Interviewer: Which surface of the target does this binder cover?

Designer: The target is the cold shock-like protein CspA from Alphaproteobacteria. The binder, a nanobody, lies across a face of beta strands rich in exposed aromatic side chains and reaches the polar loops around it. All structures and binding changes here come from computation, with nothing measured in a lab.

Interviewer: The target sequence is: MAKGEVRWFNYKKGYGFISQDGQEENDVFVHISAVKASGITKLQEGQKVEYEIKEQKNGKMAAENLKTSE

The starting nanobody is: QVQLQESGGGLVQAGGSLRLSCAASGSSISDYDMGWYRQAPGKEREFVAAITREGRRPYRDSVKGRFTISRDNAKNTVYLQMNSLKPEDTAVYYCAASEDYGPDADIYWGQGTQVTVSS

Co-folded model of the target and the binder:
């Protein structure tokens, strides 16, 4: 699993970005469907998360199976 | 409405570097999430890198650490610096603009520039 912090999440648009520890200039996309499927009600900026990185059909990387520390 | 024109492609030896440029017209790139995709013969077009209006820079795993996307809003231009090139990077590279990064956004495409990496 990867670890990182929520950069931001926009609930109107239904997505956000999470940092990846050890990868200074790479951010990982996360869709609200993955947040809901992970049982998470709300992601907050700066919140620490663990997640899996999955390659989507078009080659874009997305976070799935999120777990919060709290 | 936005029009995109790529340049900077060519033939380079493995391990070499190239810098692609994407000149935009008709609209300011500051209003778009910008990105690069590539398509090798017989394969589907695949995502390479993006730079959002907010400055987030997601990369395809296989190029992470080797490619750097950037933008110069004053020149209305997006760049892709490609280092440590491999034969697997051979493809036509397309600049892309979208009004949103999400999966449902329409994408405006450039015409493409050929990158060929020889072993």
């Amino acid at each position: 699993m990867a670890k990182g912090e929520v950069r931001w999440f926009n609930y109107k648009k239904g997505y956000g970005f999470i940092s990846q520890d050890g990868q200074e200039e790479n951010d990982v996309f996360v869709h609200i469907s993955a947040v809901k499927a992970s049982g998470i009600t709300k992601l907050q900026e700066g919140q620490k998360v663990e997640y899996e990185i999955k390659e989507q059909k078009n080659g874009k990387m997305a976070a799935e199976n999120l777990k919060t520390s709290e | 409405q936005v029009q995109l024109q790529e340049s900077g492609g060519g033939l380079v030896q493995a391990g070499g570097s190239l810098r692609l440029s994407c000149a935009a017209s008709g609209s300011s790139i500051s209003d778009y999430d910008m990105g690069w995709y590539r398509q090798a013969p017989g394969k589907e077009r695949e995502f390479v890198a993006a730079i959002t209006r907010e400055g987030r820079r997601p990369y395809r795993d296989s190029v992470k650490g080797r490619f750097t996307i950037s933008r110069d809003n004053a020149k209305n231009t997006v760049y892709l610096q490609m280092n440590s090139l491999k034969p697997e990077d051979t493809a036509v590279y397309y600049c892309a603009a979208s009004e949103d990064y999400g999966p449902d956004a329409d994408i405006y495409w450039g015409q493409g520039t050929q990158v060929t990496v020889s072993s």

Numbering is sequential along each chain, with no antibody scheme. The best design so far is our baseline. What does P103N do to it?

Designer: Pro103, in the binder's CDR3 loop, rests against the target's His31. The mutant is predicted to boost binding greatly and becomes the baseline. Asn103 has no lasting contact with the target, but the neighboring Asp104 gains a salt bridge to target Lys60, while binder Tyr101 stops packing against target Tyr15. Removing proline's backbone constraint probably lets the loop settle differently.

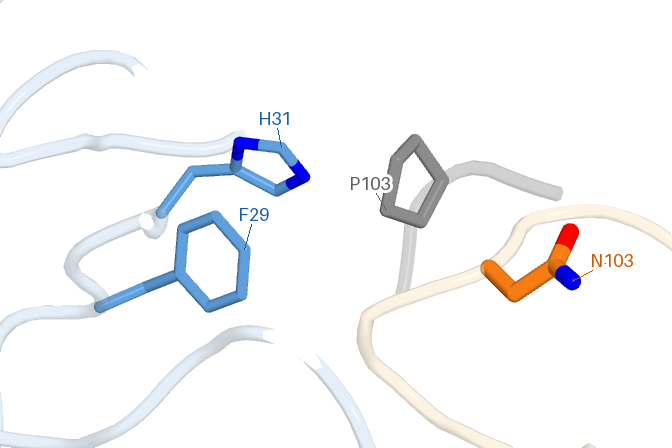
P103N near target Phe29 and His31, with the old side chain in gray, the new one in orange and target residues in blue. Here and below, any dashes link polar atoms that lie close in one sampled model; the text goes by what most predictions agree on, which may be fewer bonds.

Interviewer: How does Y59W fare?

Designer: Tyr59, in CDR2, lies against target Asn26 and hydrogen bonds to it through the backbone. Tryptophan underperforms badly in silico. It still touches Asn26, reaches target Ile53 and Met61, and pairs its backbone with that of target Asp27, while binder Lys64 gains a hydrogen bond to target Gln23. However, binder Arg56 leaves target Trp8 and Phe17, and binder Glu54 loses a salt bridge to target Lys13. The larger ring may pull CDR2 off the aromatic face.

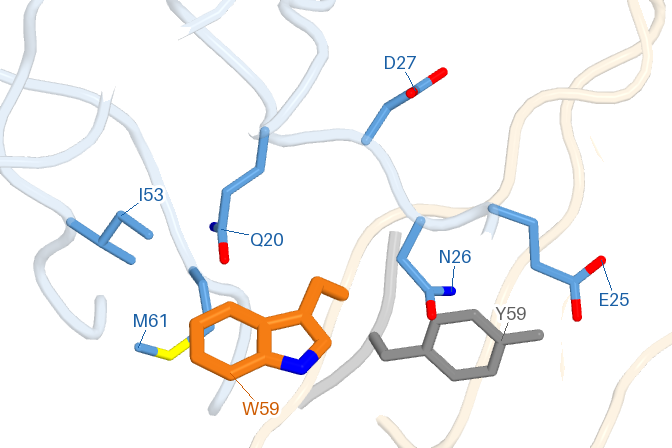
Y59W among target residues including Asn26, Asp27, Ile53 and Met61.

Interviewer: What about D100G, in CDR3?

Designer: Asp100 sits against target Tyr15 and forms a hydrogen bond with it. This mutant is expected to be a much weaker binder. No reliable bound arrangement emerges, so I can only infer that losing the polar side chain and loosening the backbone unsettles CDR3.

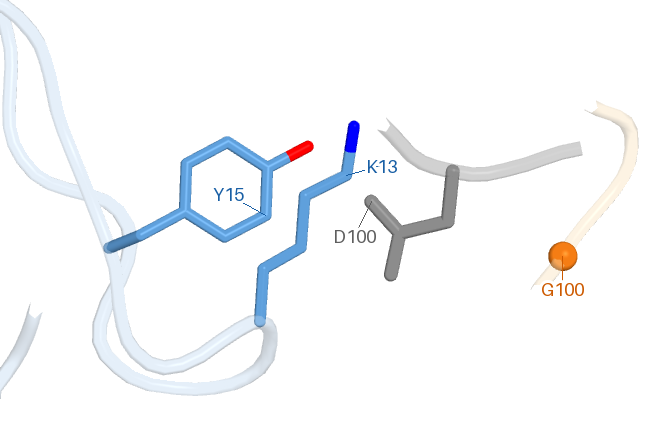
D100G laid onto the baseline pose, beside target Lys13 and Tyr15.

Interviewer: And Y59N?

Designer: That replaces the tyrosine leaning on target Asn26, and it is predicted to destabilize the complex severely. Asn59 touches target Met61 instead. As with tryptophan, binder Glu54 loses target Lys13, and binder Arg56 loses target Trp8 and Phe17. Since larger and smaller residues cause the same losses, tyrosine's particular fit may hold the loop in position.

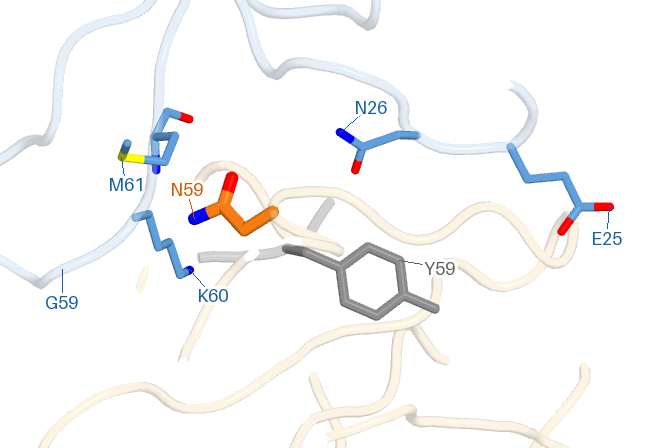
Y59N with target Glu25, Asn26, Gly59, Lys60 and Met61.

Interviewer: What happens with D100I?

Designer: A branched hydrocarbon replaces the aspartate bonded to target Tyr15. The mutant underperforms by a wide margin in silico, and its placement on the target is uncertain. Isoleucine's side chain cannot accept a hydrogen bond, which suggests that filling the space is no substitute for aspartate's chemistry.

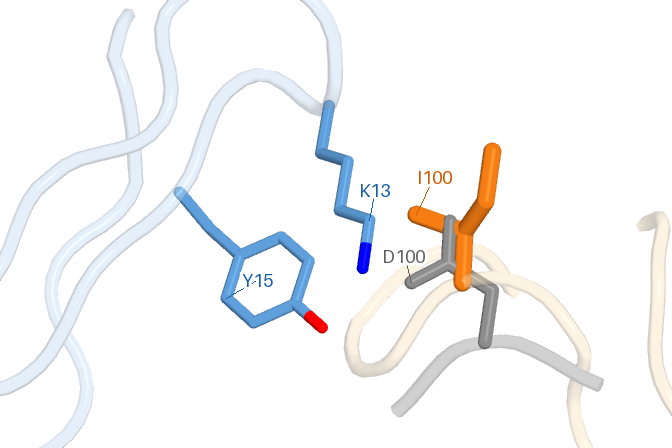
D100I beside target Lys13 and Tyr15.

Interviewer: Where does T52P act, and to what effect?

Designer: Thr52, in CDR2, rests on target Phe17, part of the aromatic face. Proline is predicted to diminish binding sharply. There is no dependable pose to read contacts from, but proline restricts the backbone and removes threonine's hydroxyl, either of which could spoil a close fit.

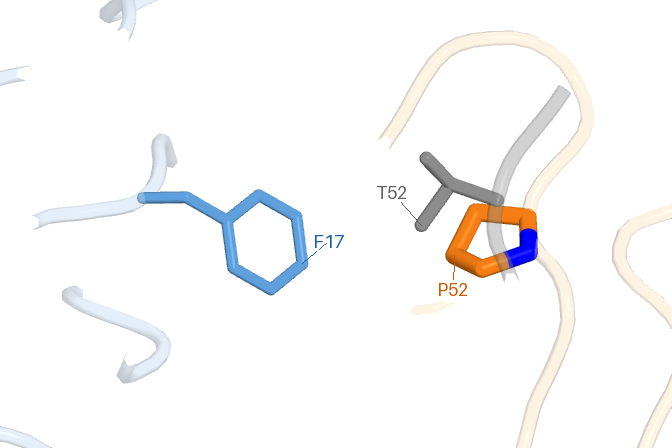
T52P next to target Phe17.

Interviewer: What comes of G55L, in the same loop?

Designer: Gly55 only grazes target Asp27. The leucine mutant outperforms the baseline in silico, so we carry P103N+G55L forward. Leu55 also just brushes Asp27, and the contacts don't explain the gain. An effect on the loop's preferred shape is one possibility.

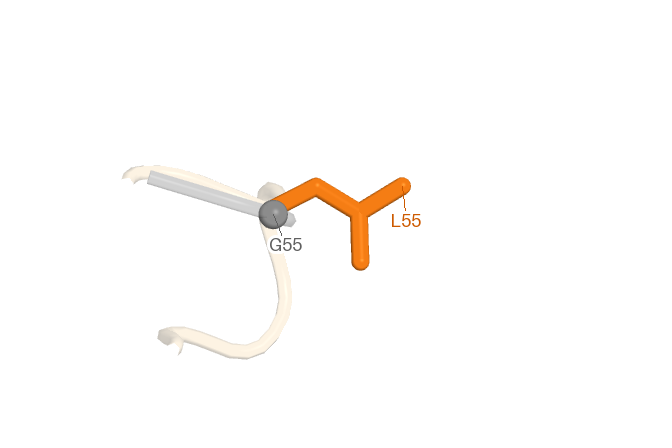
G55L, with no target residue near enough to be drawn.

Interviewer: On that baseline, how does D100L do?

Designer: Asp100 still touches target Tyr15 and hydrogen bonds to it. The mutant is expected to be a weaker binder. Leu100 lies against target Lys13 instead, and the backbone of binder Tyr101 picks up a hydrogen bond to Tyr15. That apparently falls short of replacing the aspartate's bond, which glycine, isoleucine and leucine all lack the side chain to make.

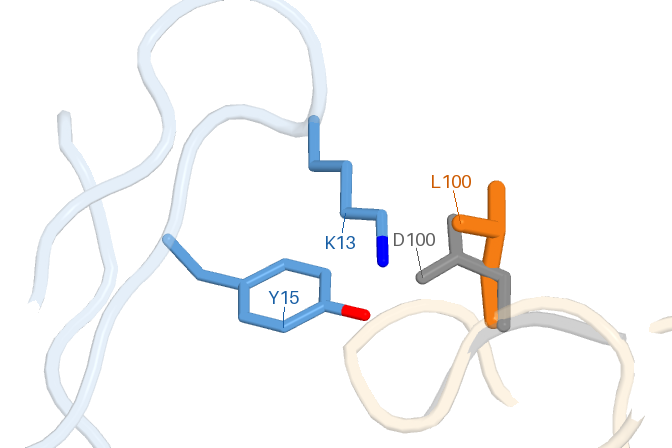
D100L with target Lys13 and Tyr15.

Interviewer: What is the prediction for Y59Q?

Designer: Tyr59 has its packing and backbone hydrogen bond with target Asn26. Glutamine is predicted to diminish binding. It merely skims target Glu25, Asn26, Asp27 and Met61, so a flexible amide seems unable to seat itself as the ring does.

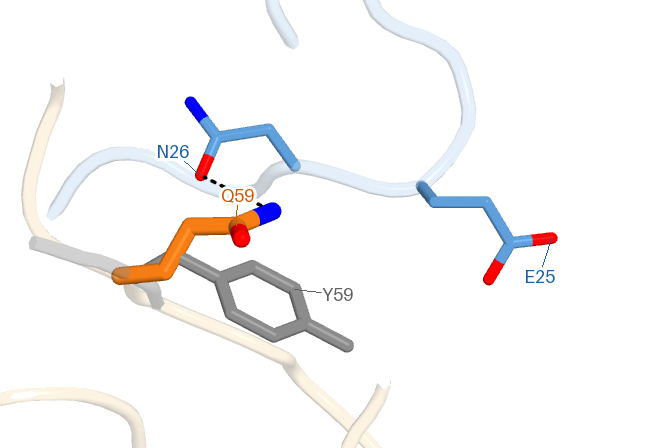
Y59Q near target Glu25 and Asn26.

Interviewer: And Y59E?

Designer: Here a negative charge replaces the same ring on target Asn26. The mutant underperforms heavily in silico. Glu59 hardly reaches target Asn26 and Met61, binder Arg56 comes off target Trp8, and binder Arg57 loses its backbone pairing with target Asp27. Besides removing the ring, this may introduce repulsion from the target's acidic Glu25 and Asp27.

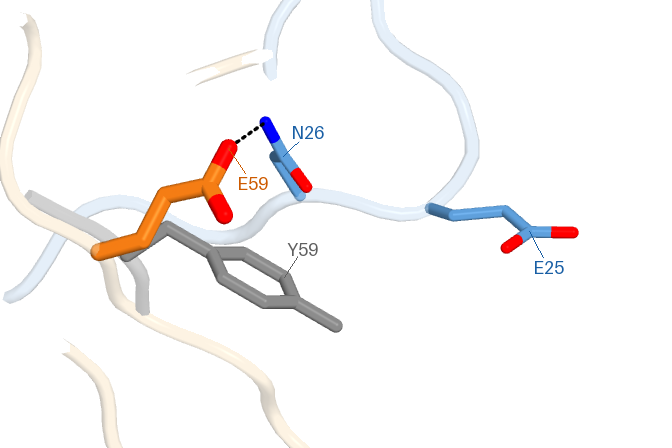
Y59E near target Glu25 and Asn26.

Interviewer: What does P58N do next door?

Designer: The binder's Pro58 lies against target Phe17. The substitution is predicted to destabilize the complex greatly. The new asparagine hydrogen bonds to the backbone of target Asp27 but gives up Phe17. Binder Arg56 also loses target Trp8, and hydrogen bonds disappear from binder Arg57 to target Asp27 and from binder Lys64 to target Gln20. Proline probably supplies both a nonpolar surface for the aromatic ring and a rigid backbone that aligns its neighbors.

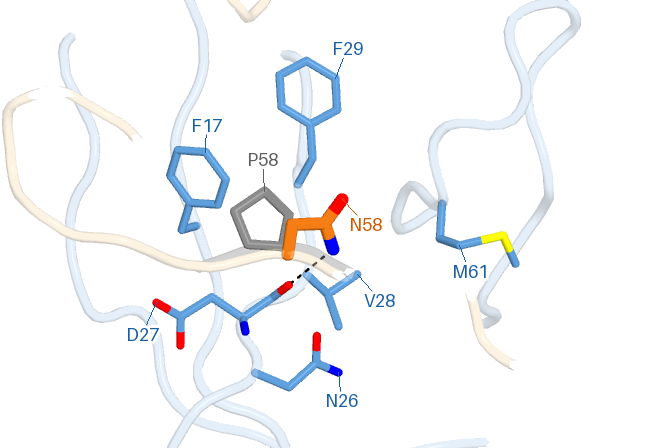
P58N among target residues including Phe17, Asp27, Phe29 and Met61.

Interviewer: How about Y101V, in CDR3?

Designer: Tyr101 nestles against target Phe17, Phe29 and Lys60, and its backbone hydrogen bonds to that lysine. With valine, the nanobody is expected to be a far weaker binder. It cannot be placed on the target with confidence. Valine is likely too short to span the surface that the aromatic ring covers.

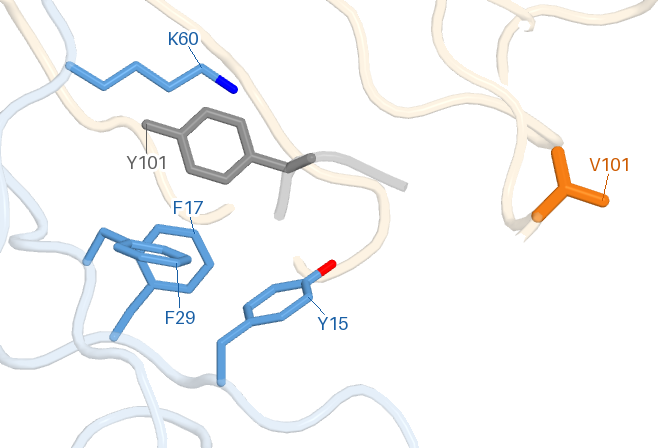
Y101V laid onto the baseline pose, with target Tyr15, Phe17, Phe29 and Lys60.

Interviewer: What happens with R56L?

Designer: Arg56, in CDR2, lies across target Arg7, Trp8, Phe17 and Asp27. It forms a salt bridge with Asp27 but also brings its positive charge close to Arg7. Leucine is predicted to stabilize the complex, making P103N+G55L+R56L the baseline. Leu56 touches the same residues, although the salt bridge goes, as does the backbone hydrogen bond from binder Tyr59 to target Asn26. Keeping nonpolar contact while relieving the charge repulsion plausibly outweighs those losses.

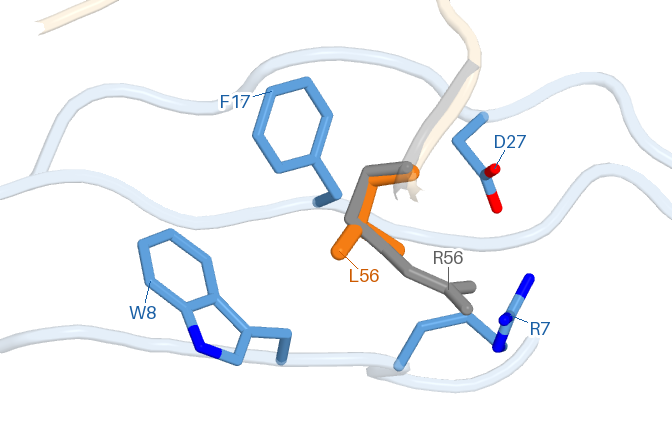
R56L with target Arg7, Trp8, Phe17 and Asp27.

Interviewer: And T52R?

Designer: A long, charged side chain replaces the threonine on target Phe17. This mutant underperforms drastically in silico, and no trustworthy pose results. Taken with proline, it suggests a spot suited to a compact residue that leaves the backbone undisturbed.

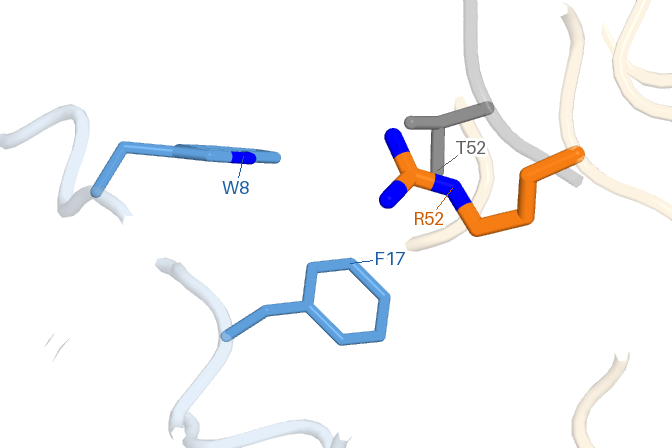
T52R beside target Trp8 and Phe17.

Interviewer: How does L56Y compare with the baseline?

Designer: Leu56 contacts target Arg7, Trp8, Phe17 and Asp27. Tyrosine is predicted to diminish binding. It keeps those partners and adds a hydrogen bond to the backbone of Arg7, and binder Tyr59 regains its bond to target Asn26. However, Phe47, in the binder's framework, stops packing against target Asn58. The bigger ring may shift how the nanobody sits, at a cost the added bonds don't repay.

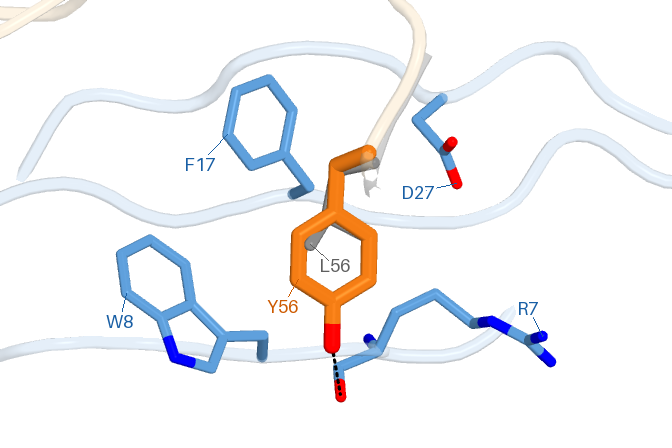
L56Y with target Arg7, Trp8, Phe17 and Asp27.

Interviewer: What about L56I?

Designer: That exchanges the leucine on the same patch for its isomer. The result is expected to be a much weaker binder. Ile56 touches the same target residues, yet binder Arg57 loses its backbone hydrogen bonds to target Asp27, and binder Phe47 loses its packing against target Asn58. Isoleucine branches right beside the backbone, which may distort the adjoining stretch. Shape seems to matter here as well as hydrophobicity.

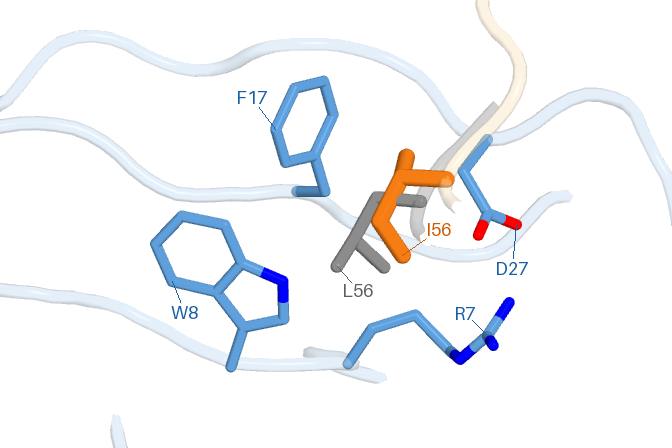
L56I with target Arg7, Trp8, Phe17 and Asp27.

Interviewer: What does Y101G do?

Designer: It removes the ring that meets target Phe17, Phe29 and Lys60, and is predicted to destabilize the complex severely. The bound arrangement is too uncertain to describe. As with valine, the likely cause is the missing aromatic surface.

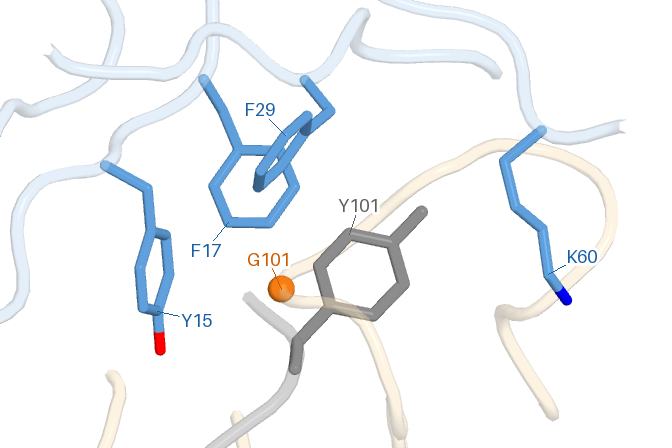
Y101G with target Tyr15, Phe17, Phe29 and Lys60.

Interviewer: And I107T, further along CDR3?

Designer: Ile107 makes no persistent contact with the target. Threonine is predicted to diminish binding greatly. It has no steady contact either, though binder Phe47 again stops packing against target Asn58. Direct contacts offer little explanation, but isoleucine might support CDR3 from within the nanobody.

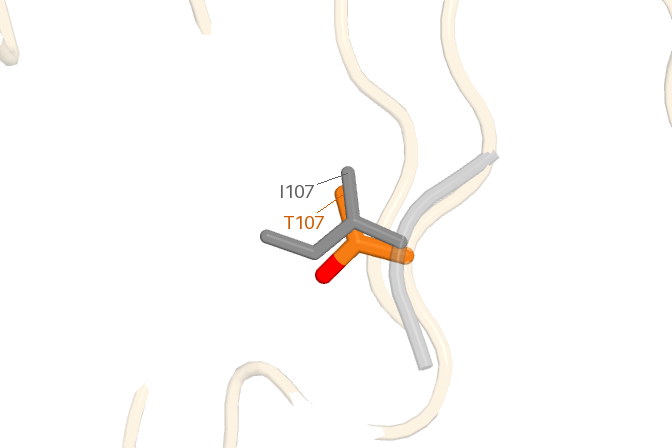
I107T, with no target residue close enough to be shown.

Interviewer: How does R57H fare?

Designer: Arg57, in CDR2, hydrogen bonds to target Asp27 through its backbone. The histidine mutant underperforms in silico. Those bonds survive, binder Tyr59 and Asp104 gain hydrogen bonds to target Asn26 and Asn58 respectively, and binder Arg53 is no longer near the like charge of target Lys13. Against that, binder Phe47 loses its packing with target Asn58. That loss may matter, but the contacts don't clearly account for the result.

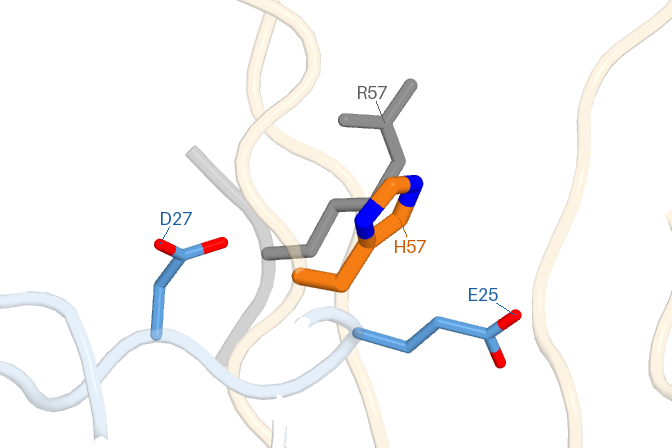
R57H near target Glu25 and Asp27.

Interviewer: Which design comes out best overall?

Designer: P103N+G55L+R56L, which is expected to be a much stronger binder than the starting nanobody and has a confidently predicted interface. Its sequence is: QVQLQESGGGLVQAGGSLRLSCAASGSSISDYDMGWYRQAPGKEREFVAAITRELLRPYRDSVKGRFTISRDNAKNTVYLQMNSLKPEDTAVYYCAASEDYGNDADIYWGQGTQVTVSS

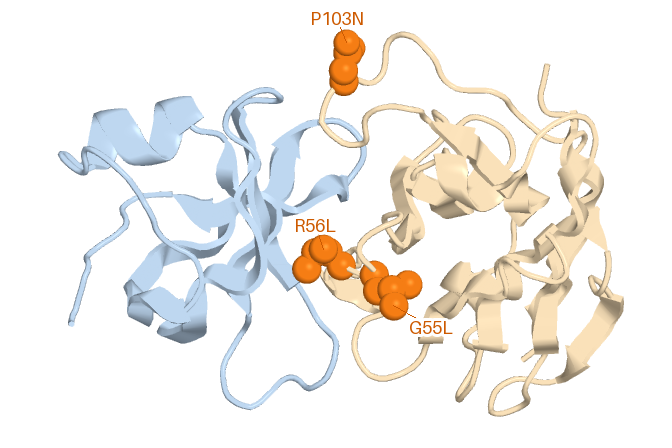
The whole final complex, with the target in pale blue, the binder in pale orange and the side chains of P103N+G55L+R56L as orange spheres.

Interviewer: So what does this target want from a binder?

Designer: The predictions favor well-fitted cover for its aromatic face. That means an aromatic ring at binder position 101 over target Phe17 and Phe29, compact Thr52 and rigid Pro58 against Phe17, and aspartate at 100 to hydrogen bond with target Tyr15. At binder position 56, beside target Arg7 and Trp8, they prefer leucine to a positive charge, a large ring or a branch next to the backbone.

Around that core, they favor keeping the binder's Tyr59, Arg57 and Ile107, with leucine at 55 and asparagine at 103, both of which probably act indirectly. Binder Asp104 pairs with target Lys60. The framework joins in too, with Phe47 against target Asn58 through Lys60, Arg60 paired with target Glu55, and Lys64 bonded to target Gln20, though no substitution tests these residues directly.

The predictions argue against shrinking binder position 101, making 100 nonpolar, or adding contacts at the edge that lift CDR2 off the aromatic face or break its backbone pairing with target Asp27.